The target was a bacterial carrier domain-containing protein: MDIQEKIRKFLCEYFIVEQNLDNDASFLESGIVDSTGVLELVLFAEETFGIQVDDHDVIPDNFDSVNQLAAYIARKQREATSESVSIQEHAISC

The starting nanobody, numbered sequentially along its chain, was: EVQLVESGGRLVRTGGSLRLSCAASGFISGLSYIGWFRQAPGKEREVVAAIFTKNGKLWHADFVKGRFTISRDNAKNTVYLQMNSLKPEDTAVYYCAAVRLILPPNFEYYWGQGTQVTVSS

Modelled complex:
């Protein structure tokens, strides 16, 4: 499951978002993410992808859409010397 | 099980300062963040500031940036909220909360009893 699919699955299960959300749609404009949701997105990203989210990076340019968050995660993975983890996933679709 | 005990809430004048304390105990290993929430009468509870426990990073809501500062004393397992330049709209019950991420999307929240902050004009 790629980064975008994992993000969409989390949004479905936790924020109860319909799967028709555009990957470029704004989280803020869509009303999906409030102040608590920002912290939960940070925790999700760190735990699921093994990255460290810097406090300066918690801005709309990085956290306001599926594509923005996916791009941020991919960049942080490339910057980190993290171990590869094989993750077995059961297929869950929203 | 995590127990959180808040203290320090009181009446203070507009422009004043106040420091809240939250003492954490119990099974605190593996918490994802500890932070402060507030709830004013008739409003939804909102997050004010948090500390991510693994890396120590701080986060502050936009409406308190420059006025409130969260900090931690690891030796005492205590989290503080320094509140400066207080306004009447800061009047609320302030809750300490801790969060454990079990497995996305399962977040487990632990709450303190709340401490009342009242800002008079």
């Amino acid at each position: 499951m790629d980064i975008q699919e994992k993000i969409r699955k989390f949004l479905c299960e936790y924020f109860i978002v319909e799967q028709n959300l555009d990957n470029d749609a704004s989280f803020l404009e869509s009303g999906i993410v409030d102040s608590t949701g920002v912290l939960e997105l940070v925790l999700f990203a760190e735990e699921t992808f093994g990255i460290q989210v810097d406090d300066h990076d918690v801005i709309p340019d990085n956290f306001d859409s599926v594509n923005q968050l996916a791009a941020y995660i991919a960049r942080k993975q490339r910057e980190a010397t993290s171990e590869s983890v094989s993750i077995q996933e059961h297929a869950i679709s929203c | 099980e995590v127990q959180l005990v808040e203290s320090g809430g009181r009446l203070v004048r507009t422009g004043g300062s106040l420091r809240l304390s939250c003492a954490a105990s119990g099974f605190i290993s593996g918490l994802s963040y500890i932070g402060w929430f507030r709830q004013a009468p008739g409003k939804e509870r909102e997050v004010v500031a948090a500390i991510f426990t693994k890396n120590g990073k701080l986060w502050h809501a936009d409406f308190v940036k420059g006025r409130f500062t969260i900090s931690r004393d690891n030796a005492k397992n205590t989290v503080y909220l320094q509140m400066n330049s207080l306004k009447p709209e800061d009047t609320a019950v302030y809750y300490c909360a801790a969060v454990r991420l079990i497995l996305p999307p399962n977040f487990e929240y632990y709450w303190g009893q709340g401490t009342q902050v009242t800002v008079s004009s």

All structures and binding outcomes here came from computation, and none was measured.

The first candidate carried N55Y/L101Y. The binder's Asn55, in CDR2, had grazed target Gln52, while Leu101, in CDR3, had rested on the target's helical Leu43 and Glu47. The pair came out ahead in the prediction and became the baseline. Tyr55 now lay against Gln52, Tyr101 added target Phe44, and binder Lys57 gained a salt bridge to target Glu46 and contacts with Val53 and Asp54. The larger rings probably covered more surface, though neither swap could be credited alone.

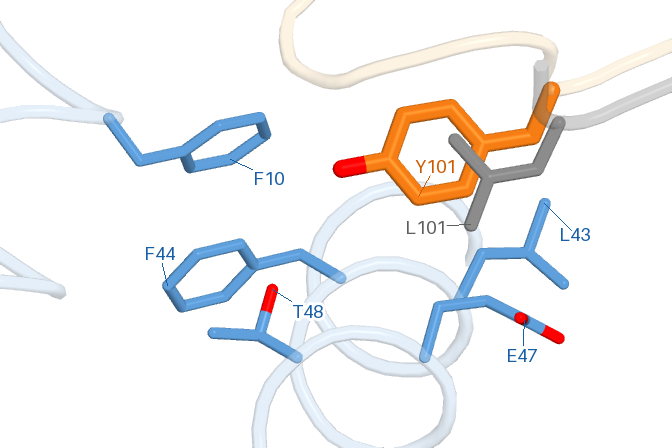
L101Y, with the old side chain gray, the new one orange, and target Phe10, Leu43, Phe44, Glu47 and Thr48 blue. Here and below, any dashes link polar atoms that lie close in one sampled model; the text follows the consensus of the predictions, so the two can differ.

F107W changed a CDR3 phenylalanine that sat among target Phe10, Tyr14, Glu40 and Leu43. It was computed to be strongly unfavorable and was dropped. No reliable binding arrangement emerged, but the indole may have been too bulky for this site.

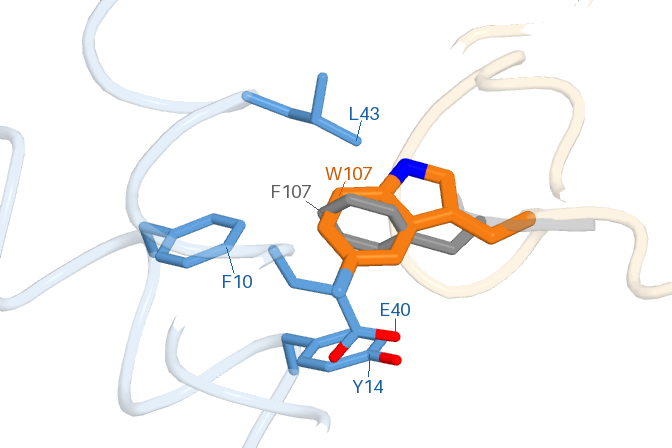
F107W beside target Phe10, Tyr14, Glu40 and Leu43.

F107K put lysine in place of the same ring, among the same neighbors. This candidate fell far behind the baseline in the prediction and could not be placed with confidence. Despite the nearby target Glu40, a charged, flexible chain presumably suited the largely hydrophobic patch poorly.

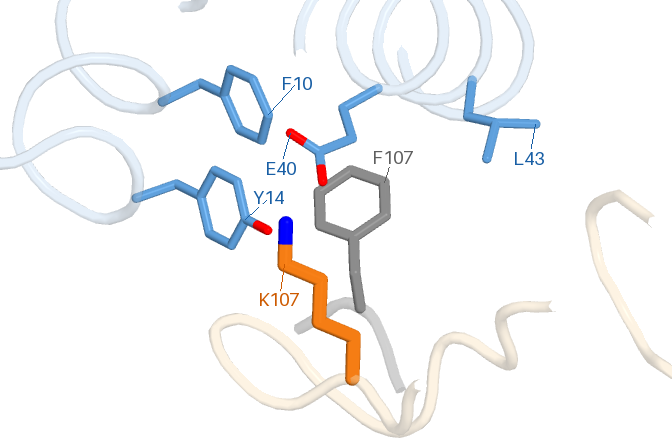
F107K laid onto the baseline's pose, with target Phe10, Tyr14, Glu40 and Leu43.

L58T/Y101R altered the binder's Leu58, a CDR2 residue that brushed target Asp55, and Tyr101, which covered target Leu43, Phe44 and Glu47. The prediction put it behind, leaving its contacts uncertain. Arginine might have paired with Glu47 at the cost of aromatic packing, but the threonine could also have been responsible.

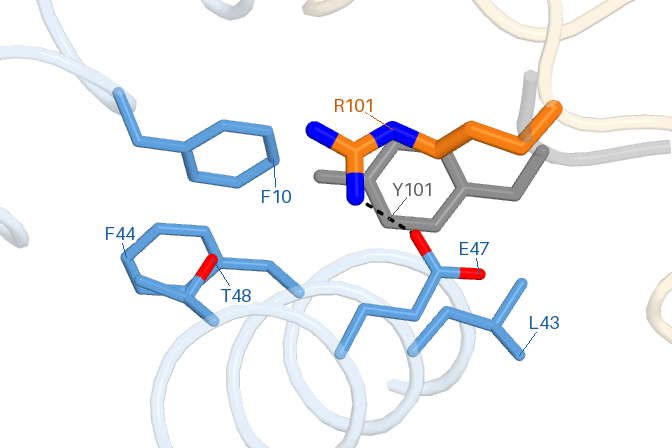
Y101R near target Phe10, Leu43, Phe44, Glu47 and Thr48.

V99L lengthened a CDR3 side chain that only just reached target Leu43. The swap was computed to be unfavorable. There were no dependable contacts to explain why, although leucine may have crowded its neighbors.

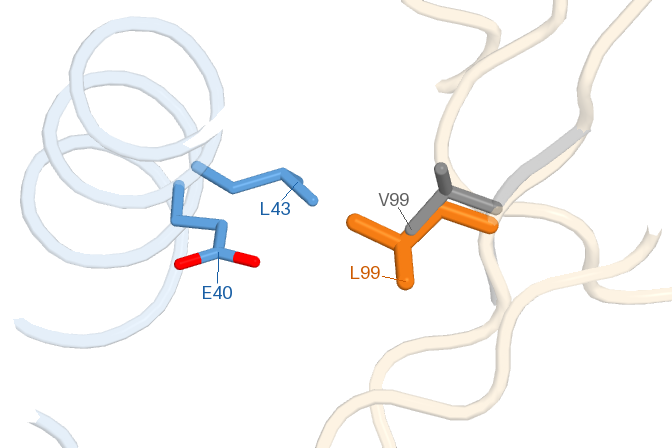
V99L with target Glu40 and Leu43.

In Y55R/Y101R, arginines replaced the binder tyrosine on target Gln52 and the one on target Leu43, Phe44 and Glu47. The candidate came out behind in the prediction, with its position unresolved. Added positive charge apparently did not make up for the two rings, even near acidic target residues.

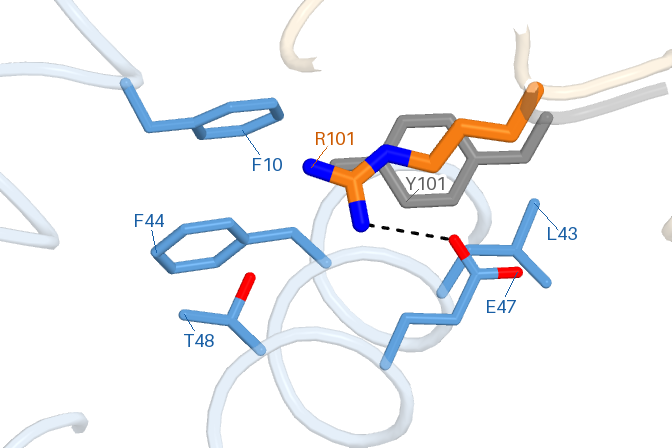
Y101R among target Phe10, Leu43, Phe44, Glu47 and Thr48.

Y101W/Y109F enlarged the ring over target Leu43, Phe44 and Glu47 and removed the hydroxyl from CDR3 Tyr109, which leaned on target Glu40 and hydrogen-bonded to it. The computed effect was strongly unfavorable, and no trustworthy complex resulted. Phenylalanine could not supply that hydrogen bond, a plausible cause, though the tryptophan's bulk may have contributed.

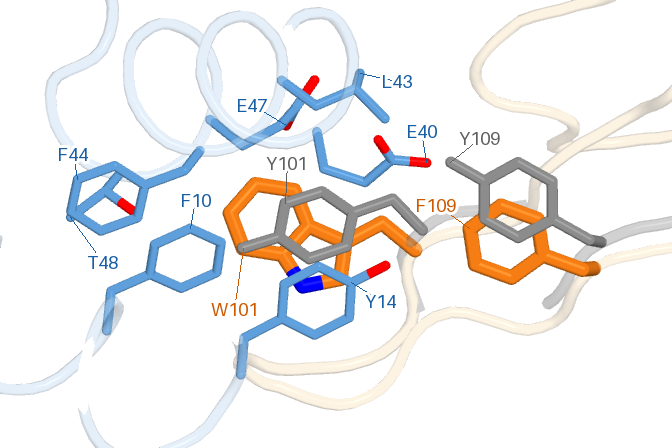
Y101W/Y109F with target Phe10, Tyr14, Glu40, Leu43, Phe44, Glu47 and Thr48.

F107M exchanged the ring contacting target Phe10, Tyr14, Glu40 and Leu43 for a flexible thioether. It finished behind in the prediction, though by less than tryptophan or lysine. Met107 kept all those partners, but binder Tyr101 lost target Leu43. A hydrophobic chain of similar size seemed able to occupy the site without matching the fit of a flat phenyl ring.

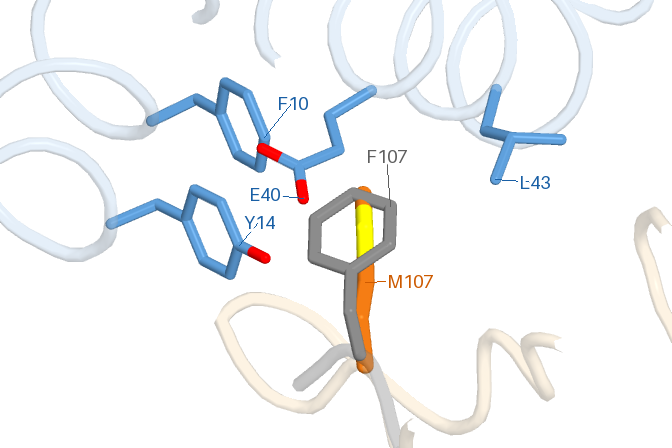
F107M against target Phe10, Tyr14, Glu40 and Leu43.

F52L/Y101R replaced two binder rings: Phe52 of CDR2, on the target's helical Leu39, Val42 and Leu43, and Tyr101, on Leu43, Phe44 and Glu47. The prediction placed it far behind and gave no firm binding geometry. Disturbing the packing around Leu43 from two positions may have been costly, but their shares could not be separated.

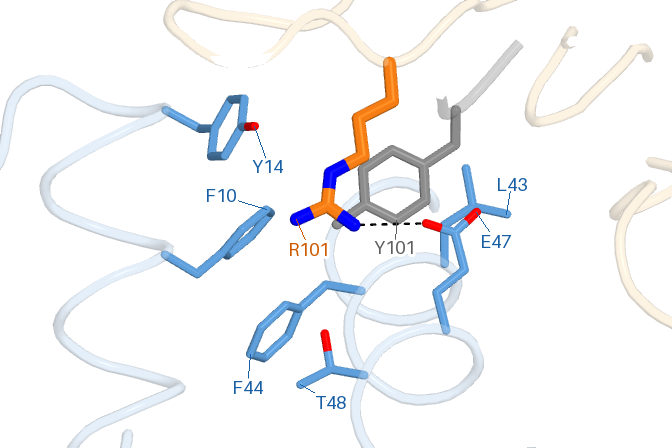
Y101R beside target Phe10, Tyr14, Leu43, Phe44, Glu47 and Thr48.

A50V/F52Y enlarged CDR2 Ala50, which skimmed target Leu39, and added a hydroxyl to the ring on target Leu39, Val42 and Leu43. Together the swaps were computed to be unfavorable. Val50 settled against Leu39, but Tyr52 lost it; binder Lys57 also lost target Asp54, and binder Pro105 lost target Glu13. Either the valine displaced the ring, it seemed, or the hydroxyl suited this nonpolar patch poorly.

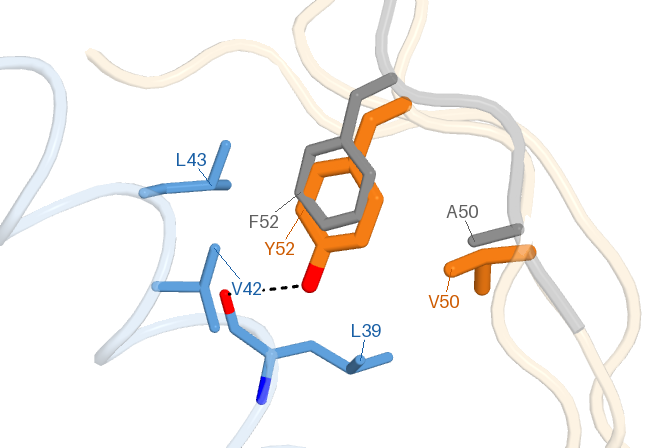
A50V/F52Y facing target Leu39, Val42 and Leu43.

Y101E/Y109N changed the binder tyrosine spanning target Leu43, Phe44 and Glu47 and the one hydrogen-bonded to target Glu40. This candidate came out far behind in the prediction, with no credible placement. Glutamate may have been repelled by Glu47, and asparagine may have been too short to reach Glu40.

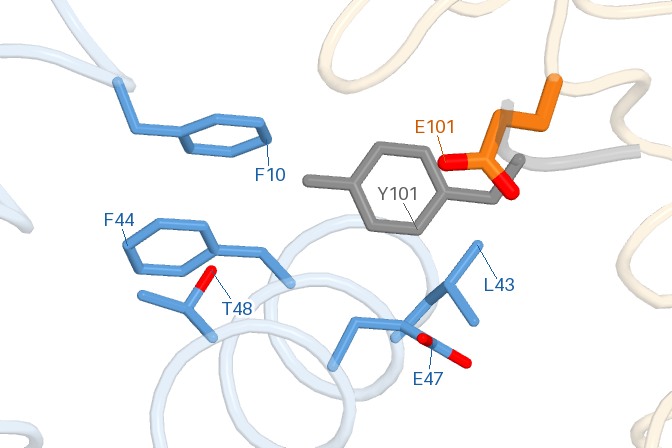
Y101E near target Phe10, Leu43, Phe44, Glu47 and Thr48.

Y33V/P105A was made on the same N55Y/L101Y baseline. Tyr33 of CDR1 had touched target Leu39 and Leu43, and Pro105 of CDR3 had touched target Phe10, Glu13 and Tyr14. The pair was computed to be favorable and joined the baseline. Val33 kept only Leu43 and Ala105 only Phe10. However, framework Phe37 now met target Leu39, framework Arg45 made a backbone hydrogen bond with target Ser35, and CDR2 Trp59 reached target Val38. One or both smaller residues perhaps let the nanobody settle with its framework closer.

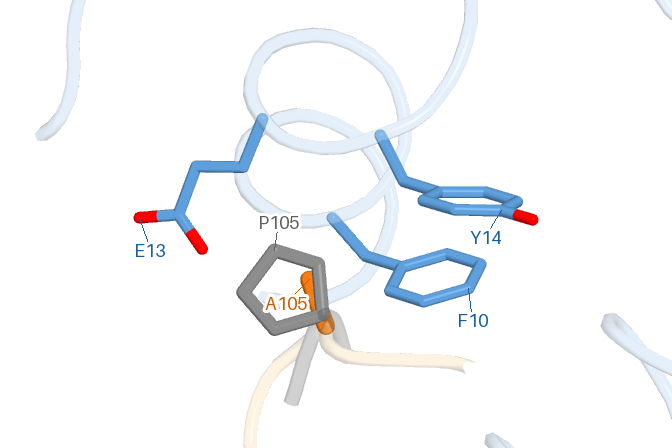
P105A with target Phe10, Glu13 and Tyr14.

K57M replaced a CDR2 lysine that formed a salt bridge with target Glu46, hydrogen-bonded to the Val53 backbone, and lay along Val53, Asp54 and Asp55. It came out far ahead in the prediction and was carried forward. Met57 kept the packing without either polar bond, and binder Tyr55 gained target Ile51. Stripping water from the lysine's charge may have cost more than those bonds repaid.

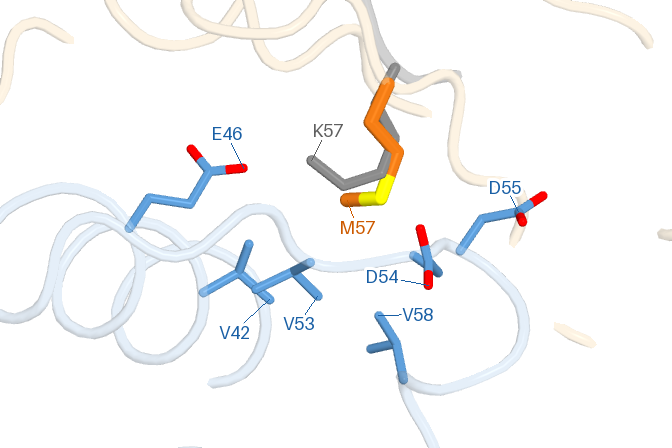
K57M among target Val42, Glu46, Val53, Asp54, Asp55 and Val58.

Y109N, now alone, shortened the binder residue hydrogen-bonded to target Glu40. It was computed to be strongly unfavorable, and the binding mode became uncertain. Polarity alone was apparently insufficient; tyrosine probably supplied both the reach and the hydroxyl, consistent with the earlier paired swaps here.

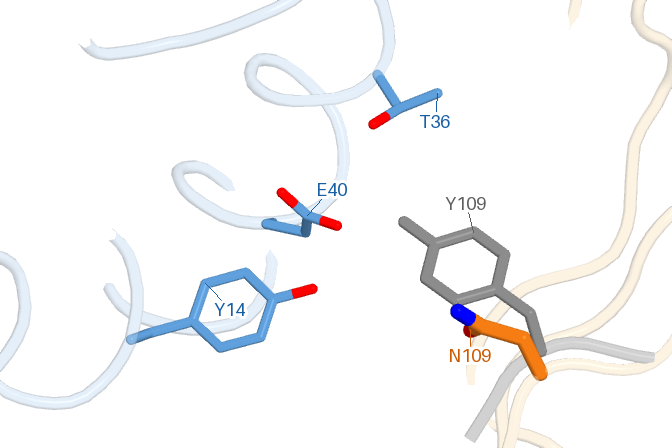
Y109N laid onto the baseline's pose, with target Tyr14, Thr36 and Glu40.

Y55G/F107L removed the binder side chain on target Glu46, Ile51 and Gln52 and replaced the ring among target Phe10, Tyr14, Glu40 and Leu43. The prediction left it far behind. Gly55 scarcely reached Gln52, Leu107 lost Leu43, and binder Phe37 lost target Leu39. Binder Leu107 and Ala105 gained backbone hydrogen bonds with Tyr14, while binder Val33 met Leu39 and Val99 met Leu43. These gains seemingly could not offset the missing aromatic packing.

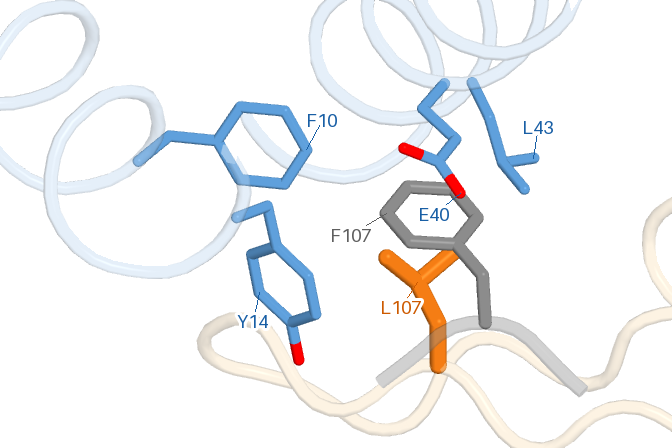
F107L beside target Phe10, Tyr14, Glu40 and Leu43.

Y55L/W59L put leucines in place of binder Tyr55, on target Glu46, Ile51 and Gln52, and Trp59, on target Val38 and Val58. The computed result was unfavorable. Leu55 retained only Gln52 and Leu59 only Val58, although binder Tyr109 gained packing against target Glu40. The leucines probably spanned too little surface.

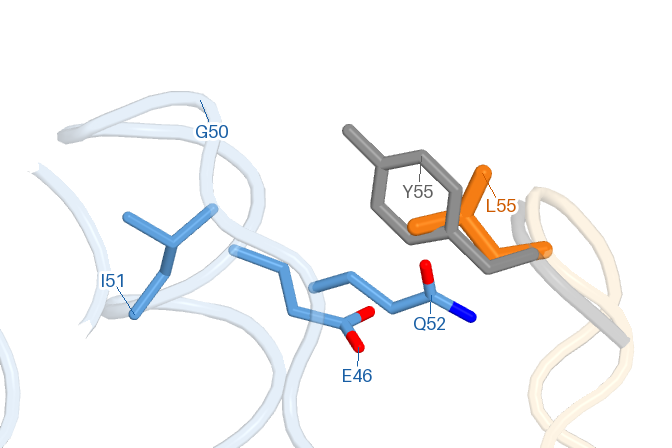
Y55L near target Glu46, Gly50, Ile51 and Gln52.

F52L/Y55H changed the binder ring on target Leu39, Val42 and Leu43 and the one on target Glu46, Ile51 and Gln52. It came out behind the baseline in the prediction. Binder Leu52 and Phe37 both lost Leu39, and His55 held only Gln52, again suggesting that smaller side chains lacked the reach for these sites.

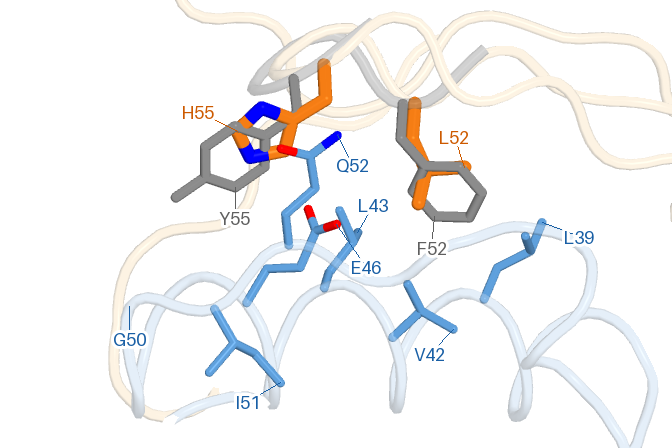
F52L/Y55H with target Leu39, Val42, Leu43, Glu46, Gly50, Ile51 and Gln52.

The best design carried Y33V/N55Y/K57M/L101Y/P105A and came out far ahead of the start in the prediction, with a confidently modelled interface. Its sequence was: EVQLVESGGRLVRTGGSLRLSCAASGFISGLSVIGWFRQAPGKEREVVAAIFTKYGMLWHADFVKGRFTISRDNAKNTVYLQMNSLKPEDTAVYYCAAVRYILPANFEYYWGQGTQVTVSS

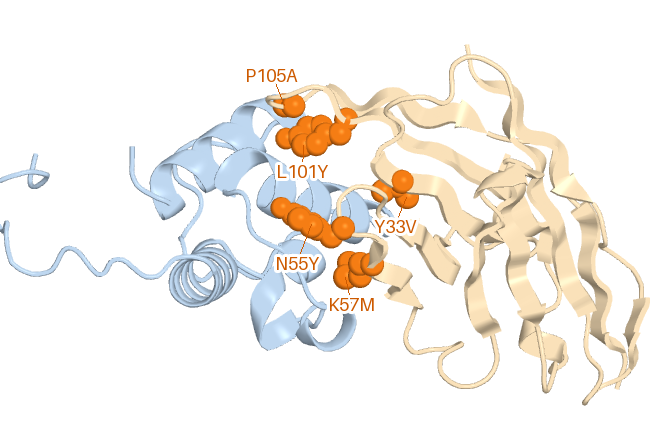
The final complex, with the target pale blue, the binder pale orange and side chains differing from the start as orange spheres.

Overall, the predictions favored aromatic cover over the target's helices: binder Phe52 on Leu39, Val42 and Leu43, Tyr101 on Leu43, Phe44 and Glu47, and Phe107 among Phe10, Tyr14, Glu40 and Leu43. Single swaps gave the clearest support for phenylalanine at binder position 107, tyrosine at 109 to reach target Glu40, uncharged methionine over lysine at 57, and valine over leucine at 99.

Paired swaps suggested, less certainly, large rings at binder positions 52, 55, 59 and 101 and smaller residues at 33 and 105. The changes to avoid, by these predictions, were shrinking those rings, enlarging or charging position 107, and giving up the hydrogen bond to Glu40. Every candidate with a charge at 101 also came out behind, though that change was never tried alone.